Client: The target is cytochrome b5 from Penicillium.

Target sequence: MYTLEEVQEHNKTDDVWIVLHNKVYDITRYLEDHPGGSAILFEVAGTDATEAFEETGHSDEARKELEKYHIGDLPTEGRSKLSTFSRSFSRTTNGFD

Starting nanobody: QVQLQESGGGLVQAGGSLRLSCAASGHTSSIKAMGWFRQAPGKEREFVGAIFWGRGYTSYADSVKDRFTISRDNAKNTVYLEMNNLKPEDTAVYYCAAGTRLRLFGRIEDEFDYWGQGTQVTVSS

Predicted structure:
């Protein structure tokens, strides 16, 4: 179990974590295995990259390979903070409820 | 569609410097990254370096790290490759490339959808 704050600390060229769908991945080893692919991942290092990942439509095979680098998950509370903020903003809709 | 036009190639002596330019036109607002590749005779095309529009991160192949610098002129939709301390093994056709979607996983050359025609760089000994 990892916090988003912990993930954010792993944003260096030799220490890269990302979050996809609440799962935490240590992709430093992916970069070592695929040296030509490293530059793009540094754009999302230490962040939730779910939107960027889904925008390009990665294959089922790519999704299976990523599981090699899965190290843990975000707690529900971390995701709930973002969801609560979004829900609070939506739920403070004057006149919609 | 994106069109790429390289310039600045030529002949230079070893130890010298050269600056390549790549101007993008067309649907340039869709560009997420631009980069440089090179291909020497009898070899596969190899990654040289790239710059990304998001955080502005740059990355370079190990063989050119510390000698080559990529920069971007936002006003002109142009990227540059400044090559210093050139060596005969840097002799190649240099290609500019642009990507309009960031594919996070895969080969680096697959992240680029548009390619220039190439410009020859020759480094004499």
């Amino acid at each position: 179990m990892y916090t988003l704050e912990e993930v954010q600390e792993h944003n260096k060229t030799d220490d890269v974590w990302i979050v996809l769908h609440n799962k935490v991945y240590d992709i430093t080893r992916y970069l070592e295995d695929h040296p030509g692919g490293s530059a793009i991942l540094f754009e999302v290092a230490g962040t939730d990259a779910t939107e960027a990942f889904e925008e390009t439509g990665h294959s089922d095979e790519a999704r299976k390979e990523l599981e090699k680098y899965h190290i843990g998950d975000l707690p529900t509370e971390g995701r709930s903070k973002l969801s609560t903020f979004s829900r609070s903003f939506s739920r403070t809709t004057n006149g919609f409820d | 569609q994106v069109q790429l036009q390289e310039s600045g190639g030529g002949l230079v002596q070893a130890g010298g410097s050269l600056r390549l330019s790549c101007a993008a036109s067309g649907h340039t607002s869709s560009i997420k990254a631009m980069g440089w590749f090179r291909q020497a005779p009898g070899k596969e095309r190899e990654f040289v370096g790239a710059i990304f529009w998001g955080r502005g991160y740059t990355s370079y192949a190990d063989s050119v790290k510390d000698r080559f610098t990529i920069s971007r002129d936002n006003a002109k939709n142009t990227v540059y490759l400044e090559m210093n301390n050139l060596k005969p093994e840097d002799t190649a056709v240099y290609y500019c490339a642009a990507g309009t979607r960031l594919r996070l996983f895969g080969r680096i050359e697959d992240e680029f959808d548009y390619w220039g025609q190439g410009t020859q760089v020759t480094v004499s000994s």

Consultant: All structures and binding outcomes here are computed by a model, not measured.

Client: Round one is R55F in the binder's CDR2, numbering each chain sequentially. How does it fare?

Consultant: It underperforms the starting design in silico. An aromatic ring replaces a positive charge, but neither version is placed reliably on the target, so contacts cannot explain why.

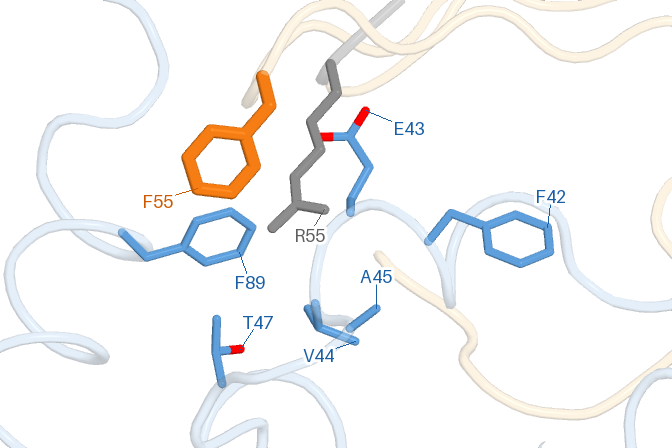
R55F near target F42, E43 and V44, with the old side chain gray, the new one orange and target residues blue. These views use one predicted model apiece and draw its polar contacts as dashes; only those that persist from model to model count as bonds in the text.

Client: What about G56R+F105V, in CDR2 and CDR3?

Consultant: The pair is predicted to bind worse than the start. It replaces a flexible glycine and removes a large ring. With the docking still uncertain, either could be responsible.

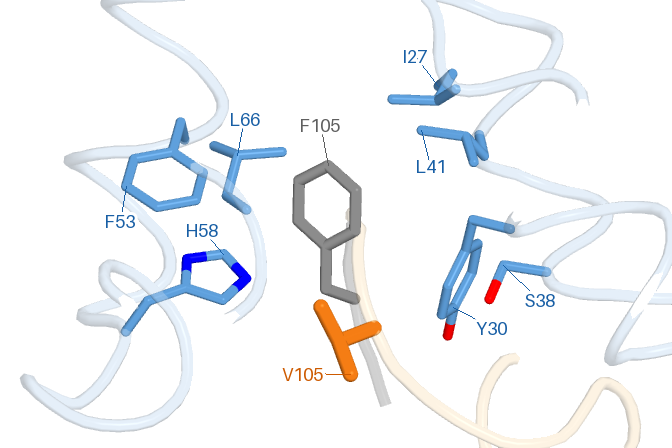
F105V beside target Y30, F53, H58 and L66.

Client: And Y57F in CDR2?

Consultant: Computed binding goes down. Only a hydroxyl is removed, but there is no dependable structure to show what it does.

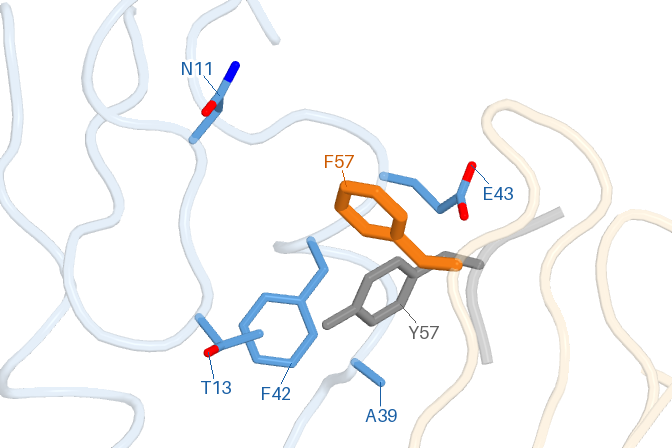
Y57F near target T13, A39 and F42.

Client: How does F105V do alone?

Consultant: It is expected to be a weaker binder, so the start remains the current lead. Valine may be too small here, though no trustworthy contacts back that inference.

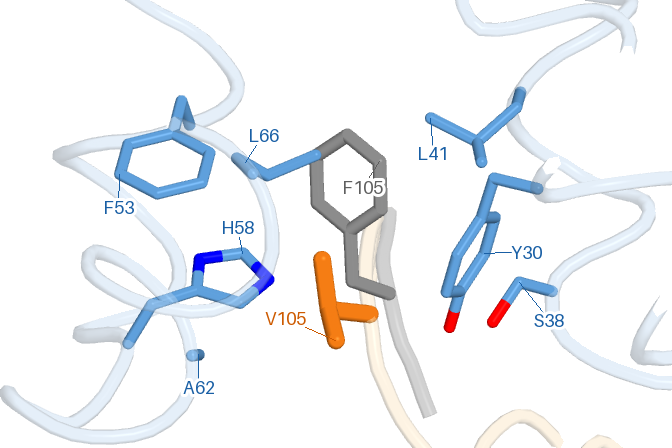
F105V among target Y30, L41, F53 and H58.

Client: Round five is F52Y+E111Q, in CDR2 and CDR3.

Consultant: It far outperforms the start in silico and becomes the current lead. The nanobody now has a defined placement, with its Y52 resting against A39, I40 and E43 on a target helix. Binder Q111 only grazes target I40. The added hydroxyl may help, or shedding a negative charge may suit this acidic target, but the round cannot separate the two.

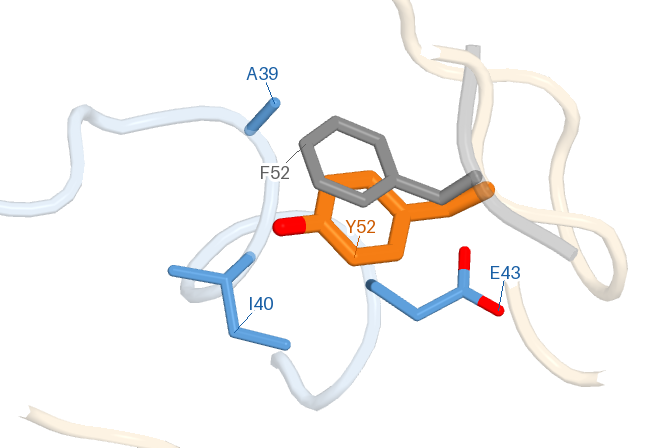
F52Y against target A39, I40 and E43.

Client: Building on that, what does Y57K+R103F do in CDR2 and CDR3?

Consultant: Computed binding goes down sharply, and the placement becomes uncertain again. In the current lead, binder Y57 lies against target T13, A39 and F42, while binder R103 meets target E55. Lysine probably covers that largely nonpolar patch poorly, and phenylalanine offers no charge to complement the glutamate. Either could account for the loss.

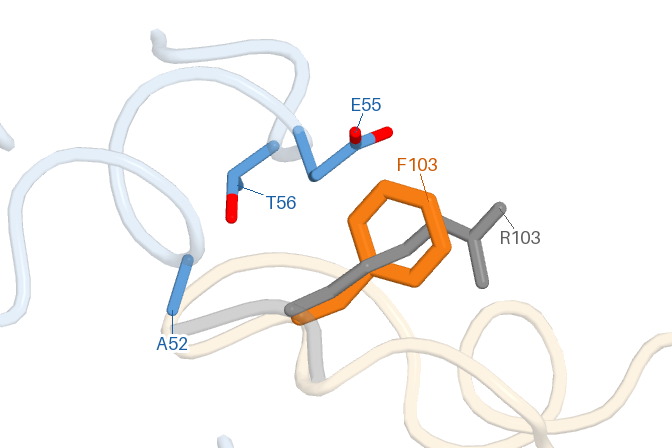
R103F, laid onto the earlier design's pose, near target A52, E55 and T56.

Client: What happens with G106Q in CDR3?

Consultant: It is predicted to bind better, and joins F52Y+E111Q in the current lead. The glycine only brushes target G36 and T56, whereas glutamine packs against T56 and forms a backbone-to-backbone hydrogen bond with G36.

Its neighbors adjust too. Binder F105 takes over from L104 in making a backbone hydrogen bond to target H34 and gives up its own to target T56, while binder L102 leaves target E43. The benefit may therefore come from reseating the loop as well as from the added side chain.

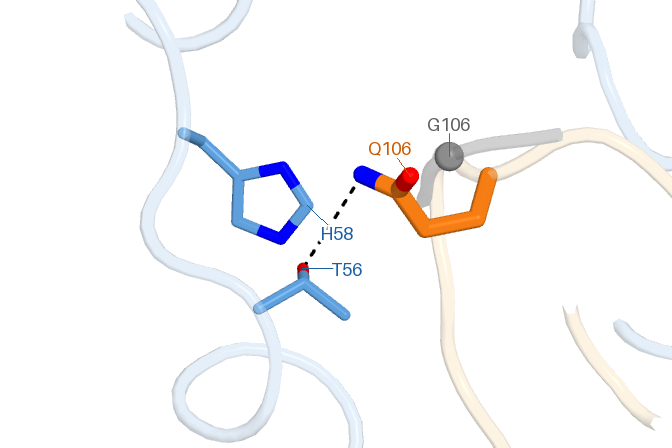
G106Q beside target T56 and H58.

Client: Round eight makes two CDR3 mutations, F105Y+I108P.

Consultant: That is expected to be a much weaker binder than the current lead. Binder F105 sits in a pocket of target Y30, H34, F53, H58 and L66. Here tyrosine keeps the backbone bond to H34 but loses the packing. Binder I108 skims target P35 and G36, and proline skims only P35. Binder Q106 also loses its bond to target G36, although binder L102 regains target E43. The hydroxyl, proline's rigidity or both may unseat the loop.

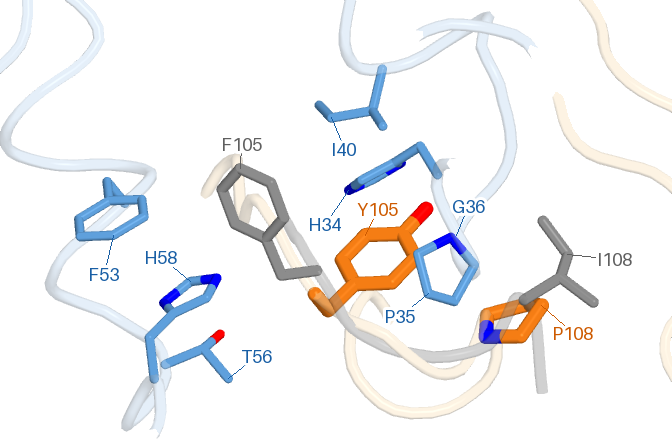
F105Y+I108P near target H34, P35, G36 and F53.

Client: How about R55N+Y57L, both in CDR2?

Consultant: It underperforms badly in silico, with no reliable docking. Binder R55 normally hydrogen-bonds to the backbone of target F42, E43 and A45, and also holds E43 through packing and its own backbone. Asparagine is probably too short to reproduce that network, and leucine removes the neighboring aromatic surface at the same time.

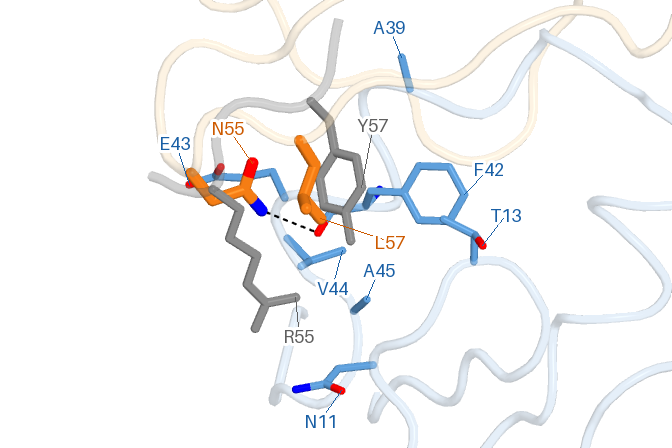
R55N+Y57L near target T13, F42, E43 and A45.

Client: And Y52I+F105Y, spanning CDR2 and CDR3?

Consultant: It is predicted to bind far worse, and no clear arrangement emerges. Branched isoleucine may fit target A39, I40 and E43 less well than a flat ring, while tyrosine brings a polar group to the pocket around target F53. Their separate costs are unclear.

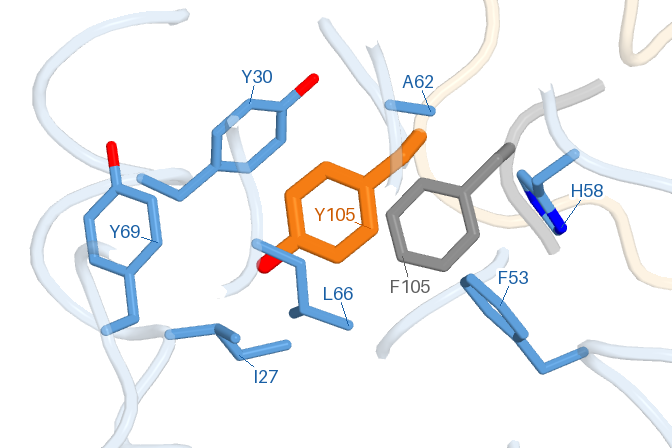
F105Y among target Y30, F53, H58 and L66.

Client: Round eleven brings in CDR1, with K32Q+Y52Q.

Consultant: Computed binding goes down steeply, leaving the placement unresolved. Binder K32 has no consistent target partner, whereas binder Y52 lies on the helix at target A39, I40 and E43. Losing that ring is the more obvious suspect, but losing a positive charge near an acidic target could matter too.

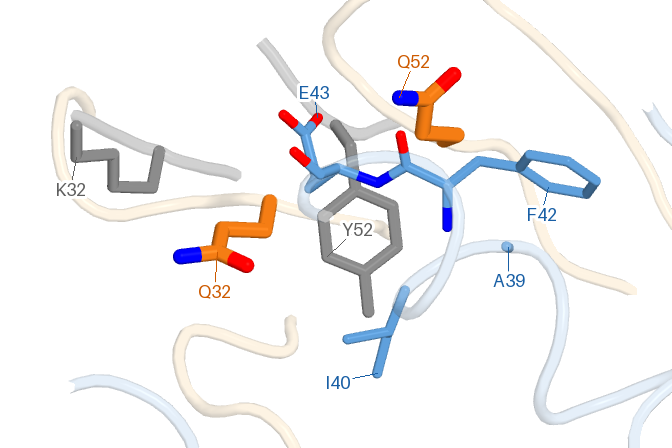
K32Q+Y52Q with target A39, I40, F42 and E43.

Client: What does T58A+L104Y give, in CDR2 and CDR3?

Consultant: A much weaker binder is expected, and the model cannot place it confidently. Binder T58 hardly reaches target A39. Binder L104, however, nestles against target I40 and A52, with backbone hydrogen bonds to A52 and H58. Tyrosine may be too bulky for that spot, though its effect is not isolated.

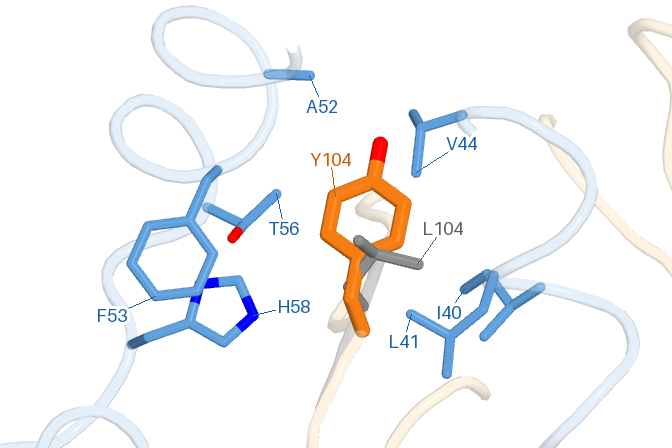
L104Y among target I40, A52, F53 and H58.

Client: And Y52R+L104P?

Consultant: This pair is also predicted to bind far worse, without a settled position. Arginine replaces the ring on the target helix with a flexible, charged chain. Proline restricts the CDR3 backbone and removes its amide hydrogen, just where it bonds to target A52 and H58. Both changes plausibly hurt.

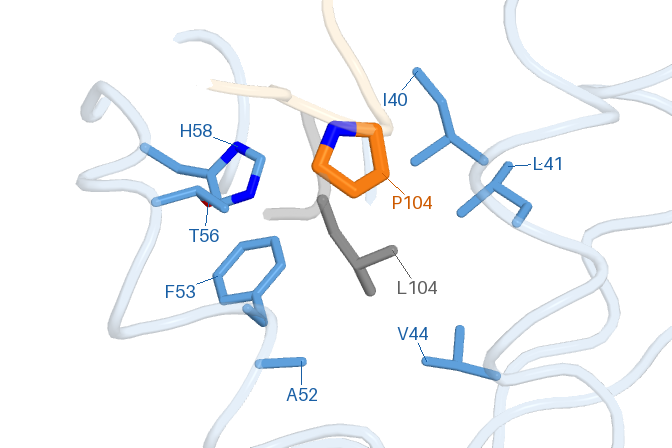
L104P near target I40, A52 and H58.

Client: Round fourteen is Y57L+R101Q, in CDR2 and CDR3.

Consultant: It underperforms the current lead in silico. Leucine keeps target F42 but loses T13 and A39. Glutamine trades binder R101's salt bridge with target E55 for packing on T56. Among other shifts, binder R55 loses some of its hold on target E43, and binder L104 loses its backbone bond to target A52. Reduced coverage and the missing charge pair may both contribute.

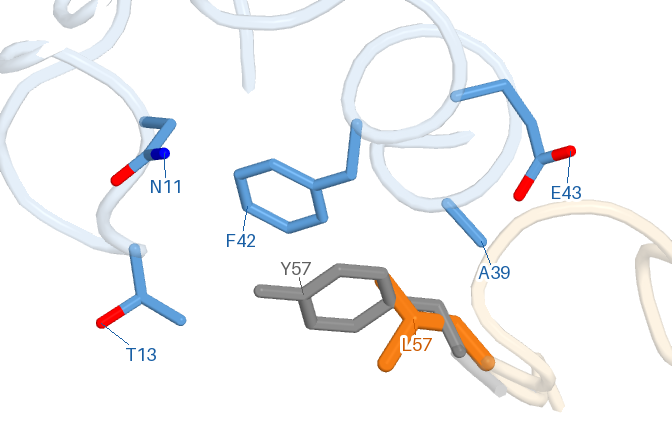
Y57L beside target T13, A39 and F42.

Client: What about Y52F+G54V in CDR2?

Consultant: Computed binding is essentially unchanged, so the current lead stays. Phenylalanine covers the same target A39, I40 and E43, and valine preserves binder G54's backbone hydrogen bond to E43. Binder W53 gains a backbone bond to that glutamate, while binder R55 loses its bond to the glutamate's backbone. The tyrosine hydroxyl looks dispensable in this setting, which cautions against crediting F52Y alone for round five.

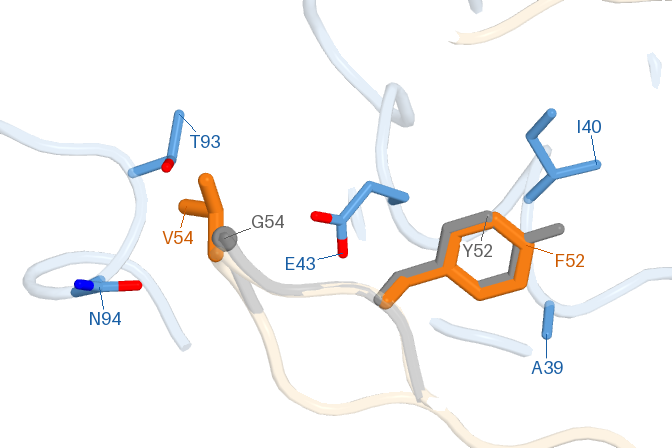
Y52F+G54V near target A39, I40 and E43.

Client: How does Y52E fare by itself?

Consultant: It is predicted to bind much worse. The glutamate touches target A39, F42 and E43, putting two negative charges close together. The nanobody shifts, and its G54 and R55 lose hydrogen bonds to target E43. Repulsion is the likely cause, and a new salt bridge from binder K32 to E43 does not make up for it.

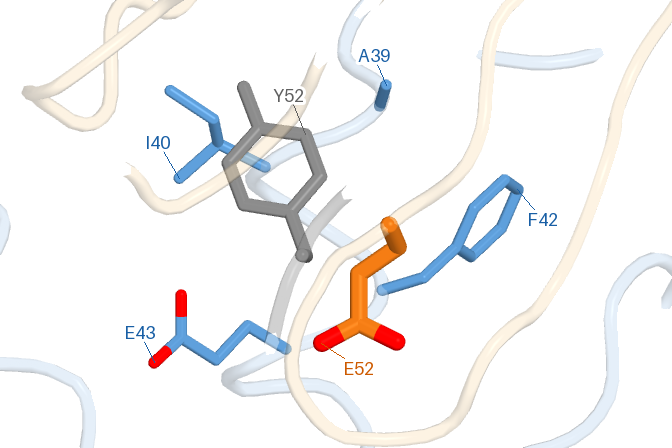
Y52E beside target A39, I40, F42 and E43.

Client: And F105Y alone?

Consultant: Computed binding goes down. Tyrosine keeps target Y30, H58 and the backbone bond to H34, and adds target P35, A62 and a hydrogen bond to E65. Yet it no longer packs against H34, F53 or L66. The hydroxyl seems to draw the ring toward a polar partner at the expense of more valuable hydrophobic burial.

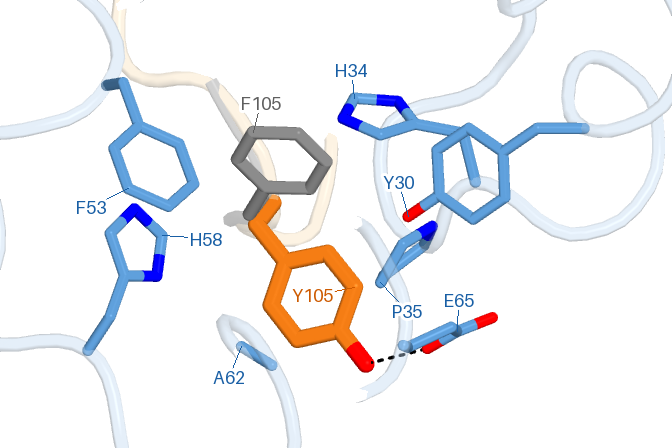
F105Y among target Y30, F53, H58 and E65.

Client: Round eighteen is R103W in CDR3.

Consultant: That is expected to be a weaker binder. Tryptophan leans on target T56 just as arginine does, but neighboring binder L104 loses its packing on target I40 and A52 and its backbone bond to A52. New contacts form elsewhere with target H34, P35 and T56, apparently too little to offset displacing the leucine.

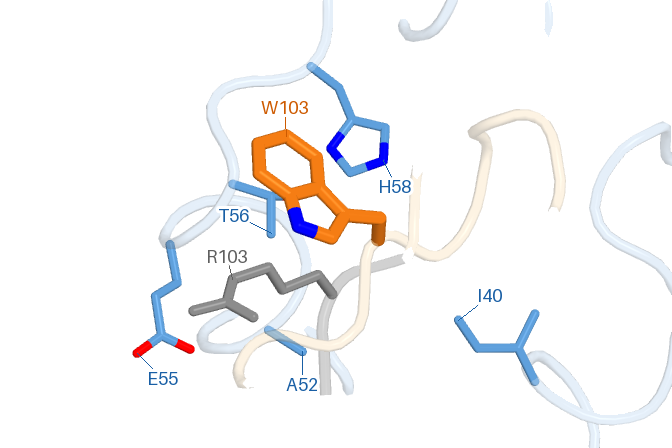
R103W near target I40, A52, E55 and T56.

Client: What about R103P at the same position?

Consultant: It performs about the same in silico and is not carried forward. Proline also rests on target T56. Binder L104 loses target I40 and its bond to A52, but keeps its A52 packing. The backbone bond to target H34 passes from binder F105 to L104, and F105 gains target I18. These exchanges may balance, and arginine's charge appears unnecessary here.

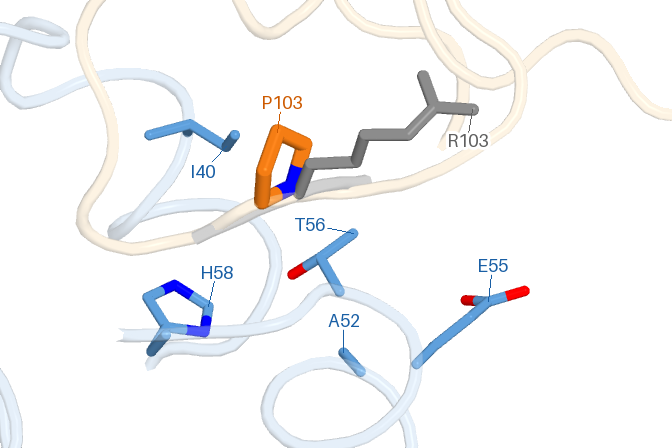
R103P near target I40, A52, T56 and H58.

Client: Which design comes out best overall?

Consultant: The one from round seven, carrying F52Y+G106Q+E111Q. It is predicted to bind far better than the start, with moderate confidence in its modelled interface.

Final sequence: QVQLQESGGGLVQAGGSLRLSCAASGHTSSIKAMGWFRQAPGKEREFVGAIYWGRGYTSYADSVKDRFTISRDNAKNTVYLEMNNLKPEDTAVYYCAAGTRLRLFQRIEDQFDYWGQGTQVTVSS

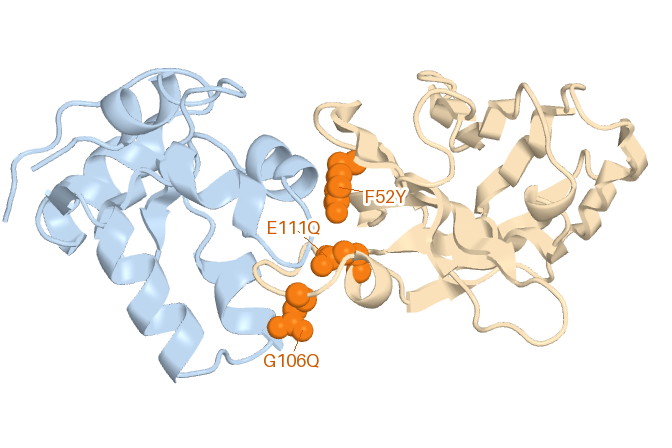
The whole final complex, with the target pale blue, the binder pale orange and side chains that differ from the start as orange spheres.

Client: So what does this target want from a binder?

Consultant: The predictions favor a grip shared between two loops. In CDR2, they favor an aromatic ring at 52 against target A39, I40 and E43, arginine at 55 reaching the target backbone around E43, and tyrosine at 57 over target T13, A39 and F42.

In CDR3, they favor phenylalanine at 105 in the pocket of target Y30, H34, F53, H58 and L66, and glutamine at 106 by target G36 and T56. Leucine at 104 against target I40 and A52, and arginine at 101 paired with target E55, also look useful, although neither is mutated alone. Binder position 103 accepts proline but fares worse with tryptophan.

They argue against a negative charge facing target E43, a smaller or hydroxyl-bearing side chain at binder 105, and bulk that dislodges binder L104. In these models, an extra hydrogen bond does not necessarily repay lost hydrophobic packing.